# Tuning a minibinder against a Dyadobacter sorting domain

The starting design was a 63-residue, three-helix minibinder set against the secretion system C-terminal sorting domain-containing protein of Dyadobacter sp. 50-39.

Target sequence: MAVVGIEEQETAAPATDLFVSPNPNSGQFEVSFYLNKGEAAVLSVLDMRGNAHFRQTLSGEGIHRQKISLSNIPSGTYLVQIKRESGSTSTRTIILK

Starting binder: MKITIDEMAELYLELLEEYRKEFGGGGSMEAAFKFVEKALKKRSPKLAEAFEEFKKTPLKAAE

Here is the predicted structure of the unmutated complex.
Amino acid sequence: MAVVGIEEQETAAPATDLFVSPNPNSGQFEVSFYLNKGEAAVLSVLDMRGNAHFRQTLSGEGIHRQKISLSNIPSGTYLVQIKRESGSTSTRTIILK
Amino acid sequence: MKITIDEMAELYLELLEEYRKEFGGGGSMEAAFKFVEKALKKRSPKLAEAFEEFKKTPLKAAE
């Protein structure tokens, strides 16, 4: 992951609130995140045009491990977003090959 | 200025949402990129430069 003026991200997967594995992938991957007690969130996988190829509302305290399988989806860059009811958002860039 | 690829992606989605509100959701990706680039340049020329590299980083099915 390299962009001029953008520092390569050192991935400390256990230290982030959103993790995607494997990356790159072929449309089959797992998204891990934690939800607080009473918290709900919307998990989305978006293309660069902002179209959602996956969207699900999730709730329940604890670690969520969501297995996602996308089919008939062009290779390229996609964005995984967790939008929490609190208003906080986490975003990860993933590469589908 | 240093910004991670994931931080740029989050900012991109924020500005993309503004674009889609203003111009509908059906525009070309090139038009969306130009809108976002223009907005970033107003904030900082260095953000616009970082966005250019963000667009090159495997946003198209490179290899």
């Amino acid at each position: 992951m390299a962009v001029v003026g953008i520092e390569e991200q050192e991935t400390a997967a256990p230290a982030t609130d959103l993790f995607v594995s494997p990356n790159p992938n072929s449309g089959q991957f797992e998204v891990s995140f934690y939800l607080n007690k009473g918290e709900a969130a919307v998990l989305s996988v978006l293309d660069m045009r902002g179209n959602a190829h996956f969207r699900q509302t999730l709730s329940g305290e604890g670690i969520h491990r969501q297995k996602i399988s996308l089919s008939n989806i062009p290779s390229g860059t996609y964005l995984v977003q967790i939008k929490r009811e609190s208003g906080s958002t986490s975003t990860r860039t993933i590469i589908l090959k | 200025m240093k910004i991670t690829i994931d931080e740029m992606a989050e900012l991109y989605l924020e500005l993309l949402e503004e674009y889609r509100k203003e111009f509908g959701g059906g525009g070309s990706m090139e038009a969306a990129f130009k809108f976002v680039e223009k907005a970033l340049k107003k904030r900082s020329p260095k953000l616009a430069e970082a966005f250019e590299e963000f667009k090159k980083t495997p946003l198209k099915a490179a290899e």

The binder's first helix lay across the target's strands, with Asp6 hydrogen bonding to target Thr93 and Leu13 resting on target Leu46, Leu79 and Gln81. Binder Tyr12 and Phe54 met Met48 in a target loop, while binder Arg20 and Met29 reached the neighboring Arg49. All structures and outcomes here were computed, and none was measured in a laboratory.

## 1. A32I

Binder Ala32, in helix 2, had no steady contact with the target. In the model, A32I appeared to leave the binder better at binding.

Ile32 packed against target Arg49, and binder Leu16 and Arg20 gained contacts along the same loop. Arginine's hydrocarbon stem probably offered a surface that alanine was too short to reach. This candidate became the current lead.

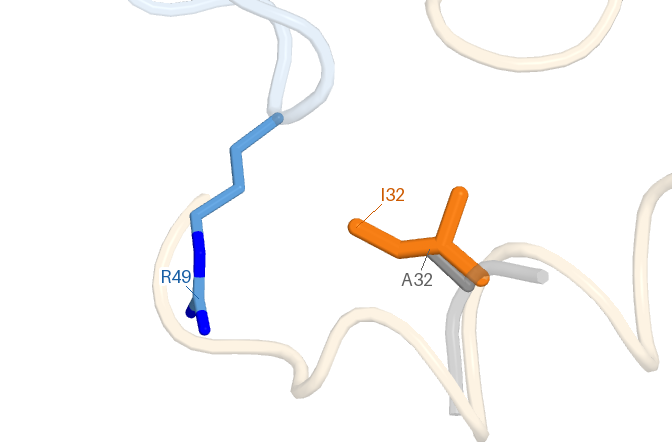
A32I beside target Arg49, with the old side chain gray, the new one orange and target residues blue. Here and below, any dashes link polar atoms that lie close in one sampled model; only those that persist from model to model count as bonds in the text.

## 2. L16W, A50Q and P58S

Binder Leu16 rested on target Arg49 and Gly50, Ala50 grazed target Val4 and Ile6, and Pro58 made a backbone hydrogen bond to target Thr77. The triple variant was predicted to bind less favorably than the current lead.

Trp16 kept leucine's partners, Gln50 lost touch and Ser58 met target Met48. The binder shifted, losing Arg20's hydrogen bond to target Arg49. Tryptophan's bulk may have contributed, but no mutation was isolated.

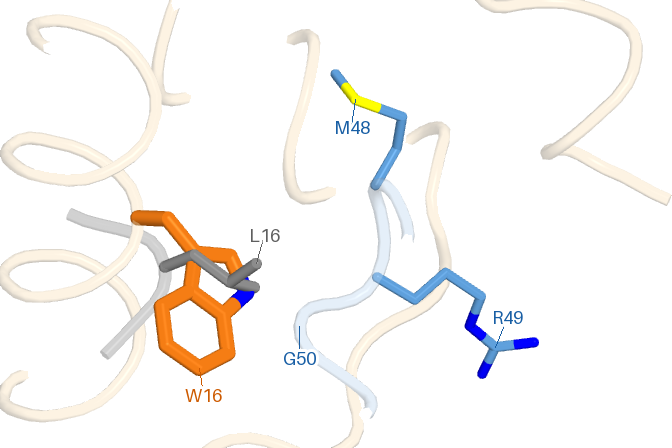
L16W with target Met48, Arg49 and Gly50.

## 3. A62M

Binder Ala62, late in helix 3, had no lasting target contact. When A62M was introduced, predicted binding was essentially unchanged.

Met62 reached target Lys97, while binder Arg20 slipped off target Gly50. A flexible contact at the rim apparently added little, and the lead stayed.

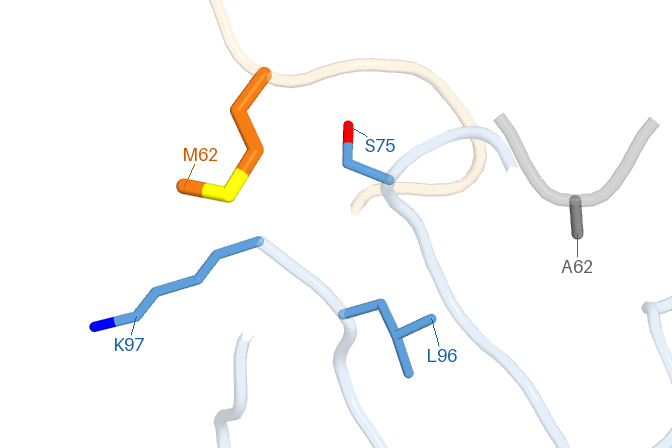
A62M with target Ser75, Leu96 and Lys97, the old binder laid onto the new pose.

## 4. A61S

Binder Ala61, in helix 3, also lacked a steady partner. With A61S, the modeled association seemed to hold.

Ser61 found no partner either, so its hydroxyl presumably had nothing to bond with in this pose. The mutation was set aside.

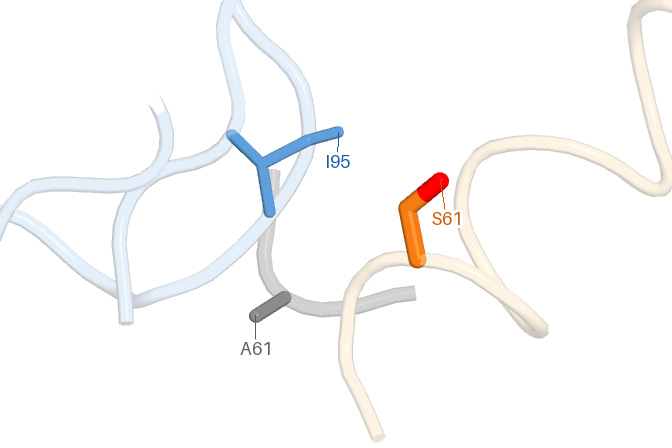
A61S near target Ile95, the old binder laid onto the new pose.

## 5. P58V

Binder Pro58, in helix 3, engaged target Thr77 through a backbone hydrogen bond. Modeling suggested that, upon P58V, the binder gained a great deal of affinity.

Val58 traded that bond for packing on target Met48 and Thr77, and binder Ala61 settled against target Gly76. Valine's branched, nonpolar side chain likely filled this space well, and removing proline may have let the helix sit closer. P58V joined the lead.

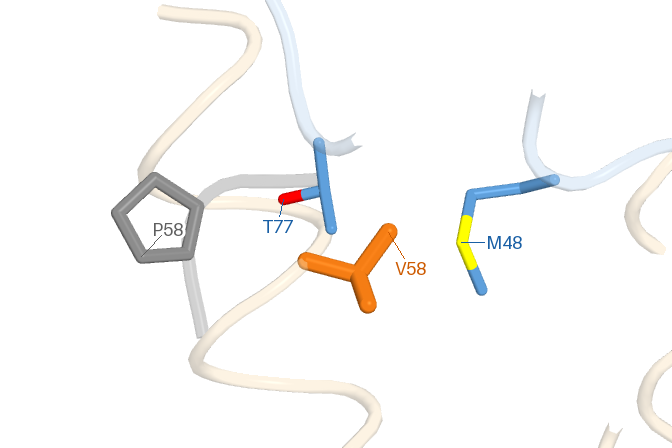
P58V with target Met48 and Thr77.

## 6. E10Q

Binder Glu10, in helix 1, hydrogen bonded to target Thr89 and leaned on Thr91. The E10Q variant appeared no better or worse at binding in the model.

Gln10 kept the hydrogen bond but not the packing. Threonine can pair with an amide as well as a carboxylate, so the charge was probably dispensable. The lead retained glutamate.

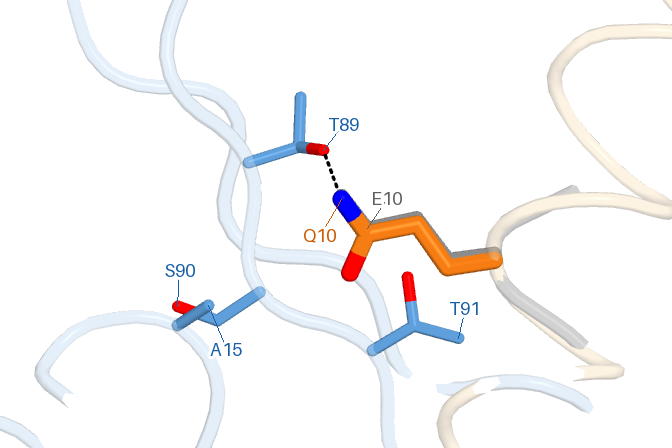
E10Q with target Thr89, Ser90 and Thr91.

## 7. F54R

Binder Phe54, in helix 3, lay against target Met48. The F54R variant was computed to bind far less favorably than the lead.

Arg54 made no stable target contact, and the binder moved. Methionine pairs well with aromatic rings, and a charged group that needs water was probably a poor substitute.

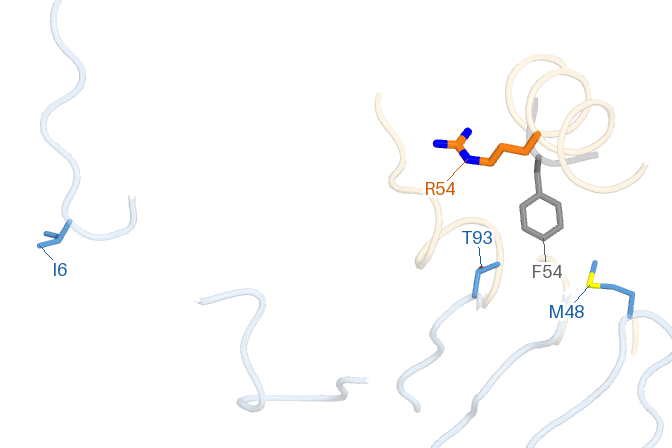
F54R with target Ile6, Met48 and Thr93.

## 8. I5V, Y12K and E17M

In helix 1, binder Ile5 packed on target Thr93, Tyr12 touched target Met48 and Leu79 while bonding to the Met48 backbone, and Glu17 formed a salt bridge with target Lys83. When all three were mutated, predicted binding was severely weakened.

The model could not place this variant reliably, leaving its contacts unknown. Putting lysine among nonpolar residues was a plausible cause, though the shorter valine or the removal of glutamate's charge could also have mattered.

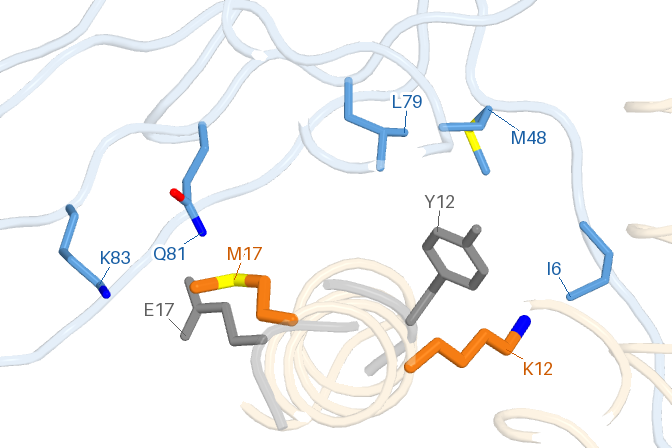
Y12K and E17M with target Met48, Leu79 and Lys83, the variant laid onto the earlier design's pose.

## 9. K2N, M29L and A61S

Binder Lys2 had no steady target contact, Met29 touched target Met48 and Arg49, and Ala61 now rested on target Gly76 and Ile95. With these mutations, the computed association seemed to improve.

Asn2 remained free, and Leu29 kept only Met48. Ser61 preserved alanine's packing and added hydrogen bonds to the Gly76 backbone and to Thr77's backbone and side chain. A61S had been neutral earlier, so P58V may have brought this position within bonding range. Serine's share of the gain was not isolated, and all three mutations entered the lead.

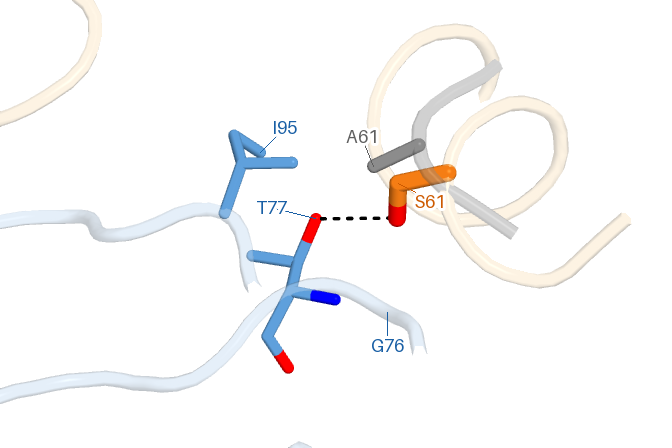
A61S with target Gly76, Thr77 and Ile95.

## 10. I5M, L11I and A62M

Binder Ile5 sat on target Thr93, Leu11 had no regular partner, and Ala62 brushed target Ser75 and Gly76. Modeling suggested that this candidate retained its affinity.

Met5 only skimmed Thr93, Ile11 and Met62 changed no contacts, and binder Tyr12 picked up target Leu79. Small losses and gains may have canceled, and the lead stood.

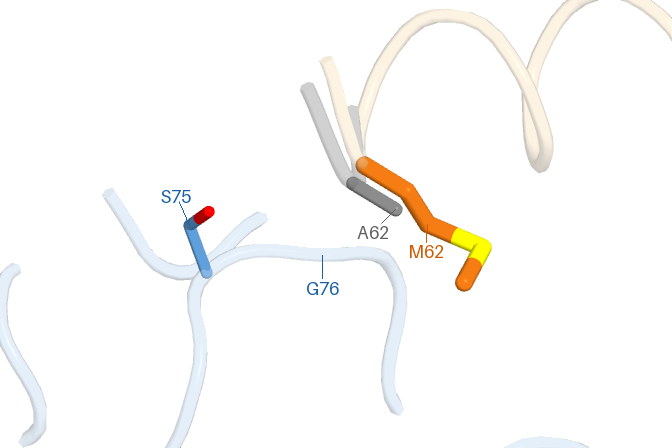
A62M with target Ser75 and Gly76.

## 11. E63Q

The binder's terminal Glu63 lightly touched target Ser75. In the model, E63Q made binding neither better nor worse.

Gln63 touched Ser75 just as lightly, suggesting that side-chain charge mattered little at this fringe. It was not adopted.

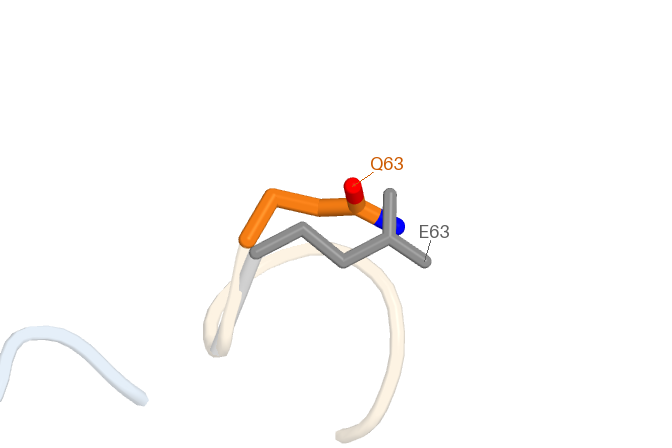
E63Q, with no target residue close enough to draw.

## 12. A9G, T57V and K60E

Binder Ala9 skimmed target Leu79, Thr91 and Thr93, Thr57 skimmed target Thr77 and Ile95, and Lys60 had no steady contact. Simulations predicted that the variant would bind about as favorably as the lead.

The new residues kept the same slight involvement. Binder Ile5 gained a backbone hydrogen bond to target Thr93, while Asp6 lost its bond to that side chain and Glu10 its bond to target Thr89. The rearrangement seemed roughly balanced, and the lead was unchanged.

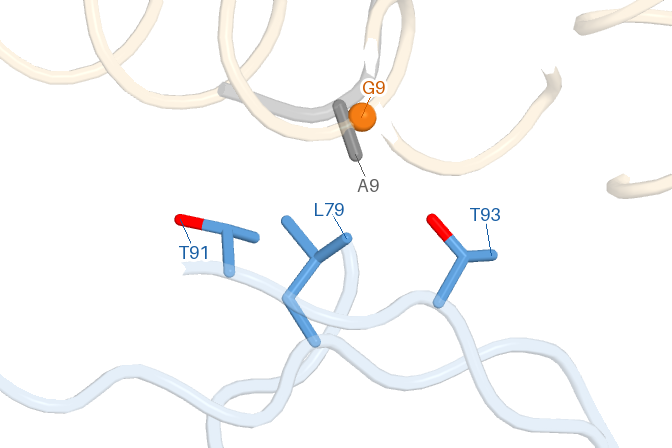
A9G with target Leu79, Thr91 and Thr93.

## 13. Y12I, F54Y and S61H

Binder Tyr12 and Phe54 both packed on target Met48, with Tyr12 also bonding to its backbone, and Ser61 bonded to target Gly76 and Thr77. When these mutations were introduced, predicted binding fell sharply.

Ile12 scarcely reached Met48, Tyr54 bonded to target Thr93 instead, and His61 lost contact. The binder shifted, and its Asp6 let go of Thr93. Disturbing several anchors together probably did the damage, though their shares could not be separated.

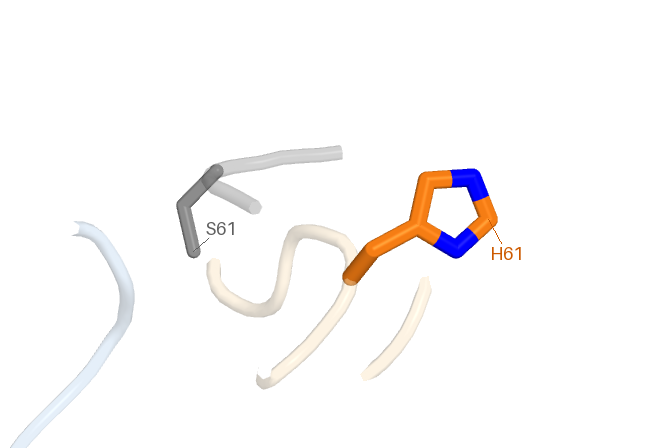
S61H, the old binder laid onto the new pose, with no target residue close enough to draw.

## 14. P45K

Binder Pro45, in helix 3, made no steady contact with the target. With P45K, the predicted association held.

Lys45 was equally uninvolved, which likely explained the indifference. The lead kept proline.

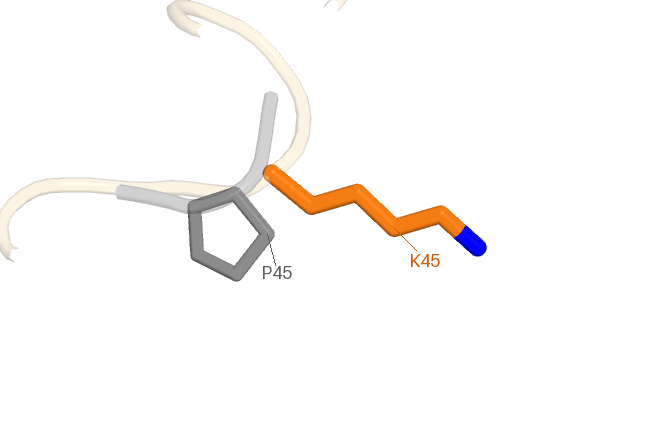
P45K, with no target residue near enough to show.

## 15. D6H, G26I and L29S

Binder Asp6 formed a salt bridge with target Arg92 and hydrogen bonds to Thr93. Binder Gly26, in a loop, grazed target Arg49, and Leu29 packed on target Met48. Modeling suggested that this candidate lost much of its affinity.

His6 still touched Arg92 but made none of aspartate's polar bonds. Ile26 lost contact, and Ser29 left Met48. Losing both an acidic anchor and nonpolar cover offered a likely explanation, although neither was tested alone.

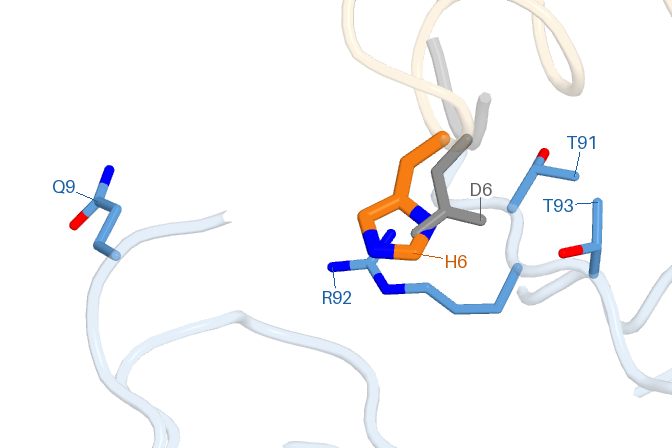
D6H with target Thr91, Arg92 and Thr93.

## 16. A9P, L13V and R20I

Along helix 1, binder Ala9 lightly met the target's strands, Leu13 packed on target Leu46, Leu79 and Gln81, and Arg20 bonded to the target Arg49 backbone. In the model, the mutations appeared to leave the binder worse at binding.

Pro9 pressed on target Thr91, Arg92 and Thr93, but Val13 reached only Leu79 and Ile20 made no hydrogen bond. Binder Asp6 also lost its salt bridge. Proline may have distorted the helix, while the shorter side chains gave up contacts.

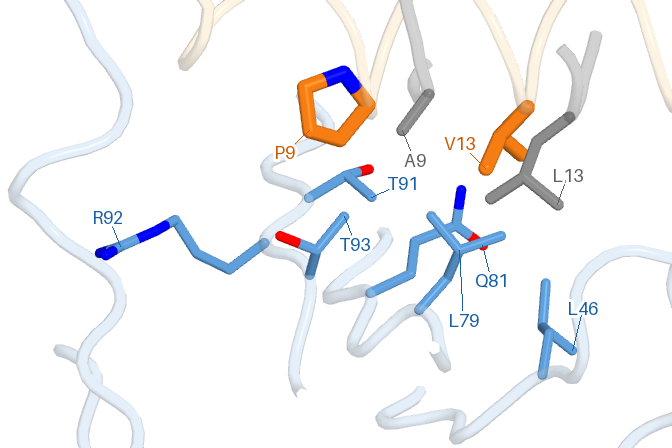
L13V and A9P with target Leu46, Leu79, Gln81 and Thr91 through Thr93.

## 17. A9F, E10L and I32E

Binder Ala9 sat just off target Leu79, Thr91 and Thr93, Glu10 bonded to target Thr89, and Ile32 packed on target Arg49. This variant was predicted to bind far less favorably than the lead.

Phe9 made broad contact, including target Met48 and Leu79, and Glu32 formed a salt bridge with Arg49. However, Leu10 could not bond to Thr89, binder Tyr12 lost its hydrogen bond, and binder Leu13 lifted off Leu79 and Gln81. Phenylalanine may have crowded out its neighbors, though the other mutations could share the blame.

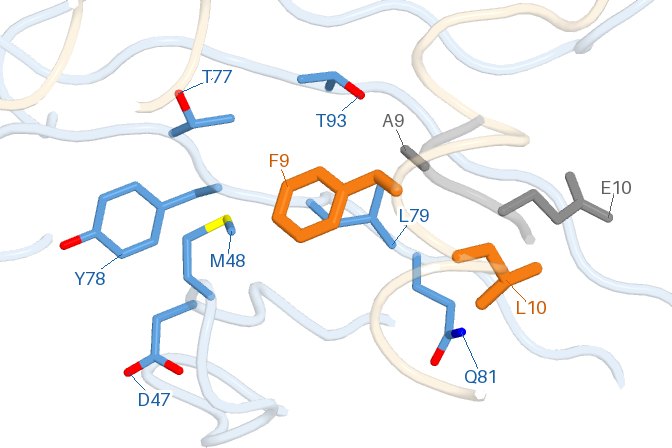
A9F and E10L with target Met48, Thr77, Leu79, Gln81 and Thr93.

## What the predictions favor

The best design was candidate 9, carrying K2N, M29L, A32I, P58V and A61S. Its interface was modeled confidently, and its predicted binding far exceeded that of the start.

Final binder: MNITIDEMAELYLELLEEYRKEFGGGGSLEAIFKFVEKALKKRSPKLAEAFEEFKKTVLKSAE

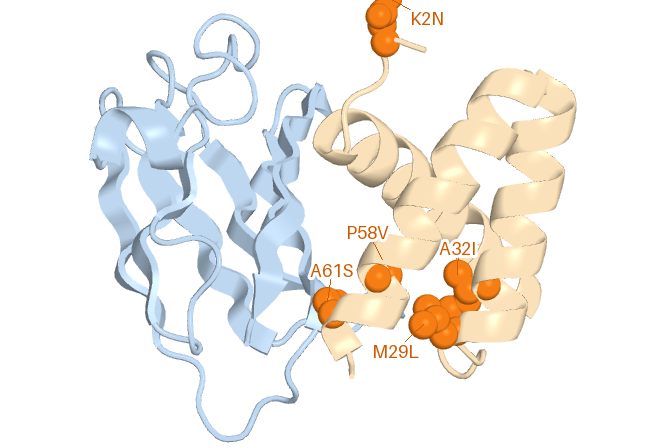
The final complex, with the target pale blue, the binder pale orange and side chains that differ from the start as orange spheres.

The predictions favored nonpolar cover around target Met48, supplied by binder Tyr12, Leu29, Phe54 and Val58, and a branched hydrophobic residue at binder position 32 against target Arg49. Single mutations supported positions 32, 54 and 58 most directly.

Along the strands, the favored binder had an acid at position 6 for target Arg92 and Thr93, a small residue at 9, glutamate or glutamine at 10 for target Thr89, and leucine at 13. Binder Arg20 and Ser61 secured the edges with hydrogen bonds. Most of these preferences rested on combined mutations and were less certain.

The modeled results argued against placing charge in the Met48 patch, shortening its cover, or putting bulk or proline at binder position 9. Changes at binder positions 45, 62 and 63 offered little, and added contacts brought no predicted benefit when established anchors were displaced.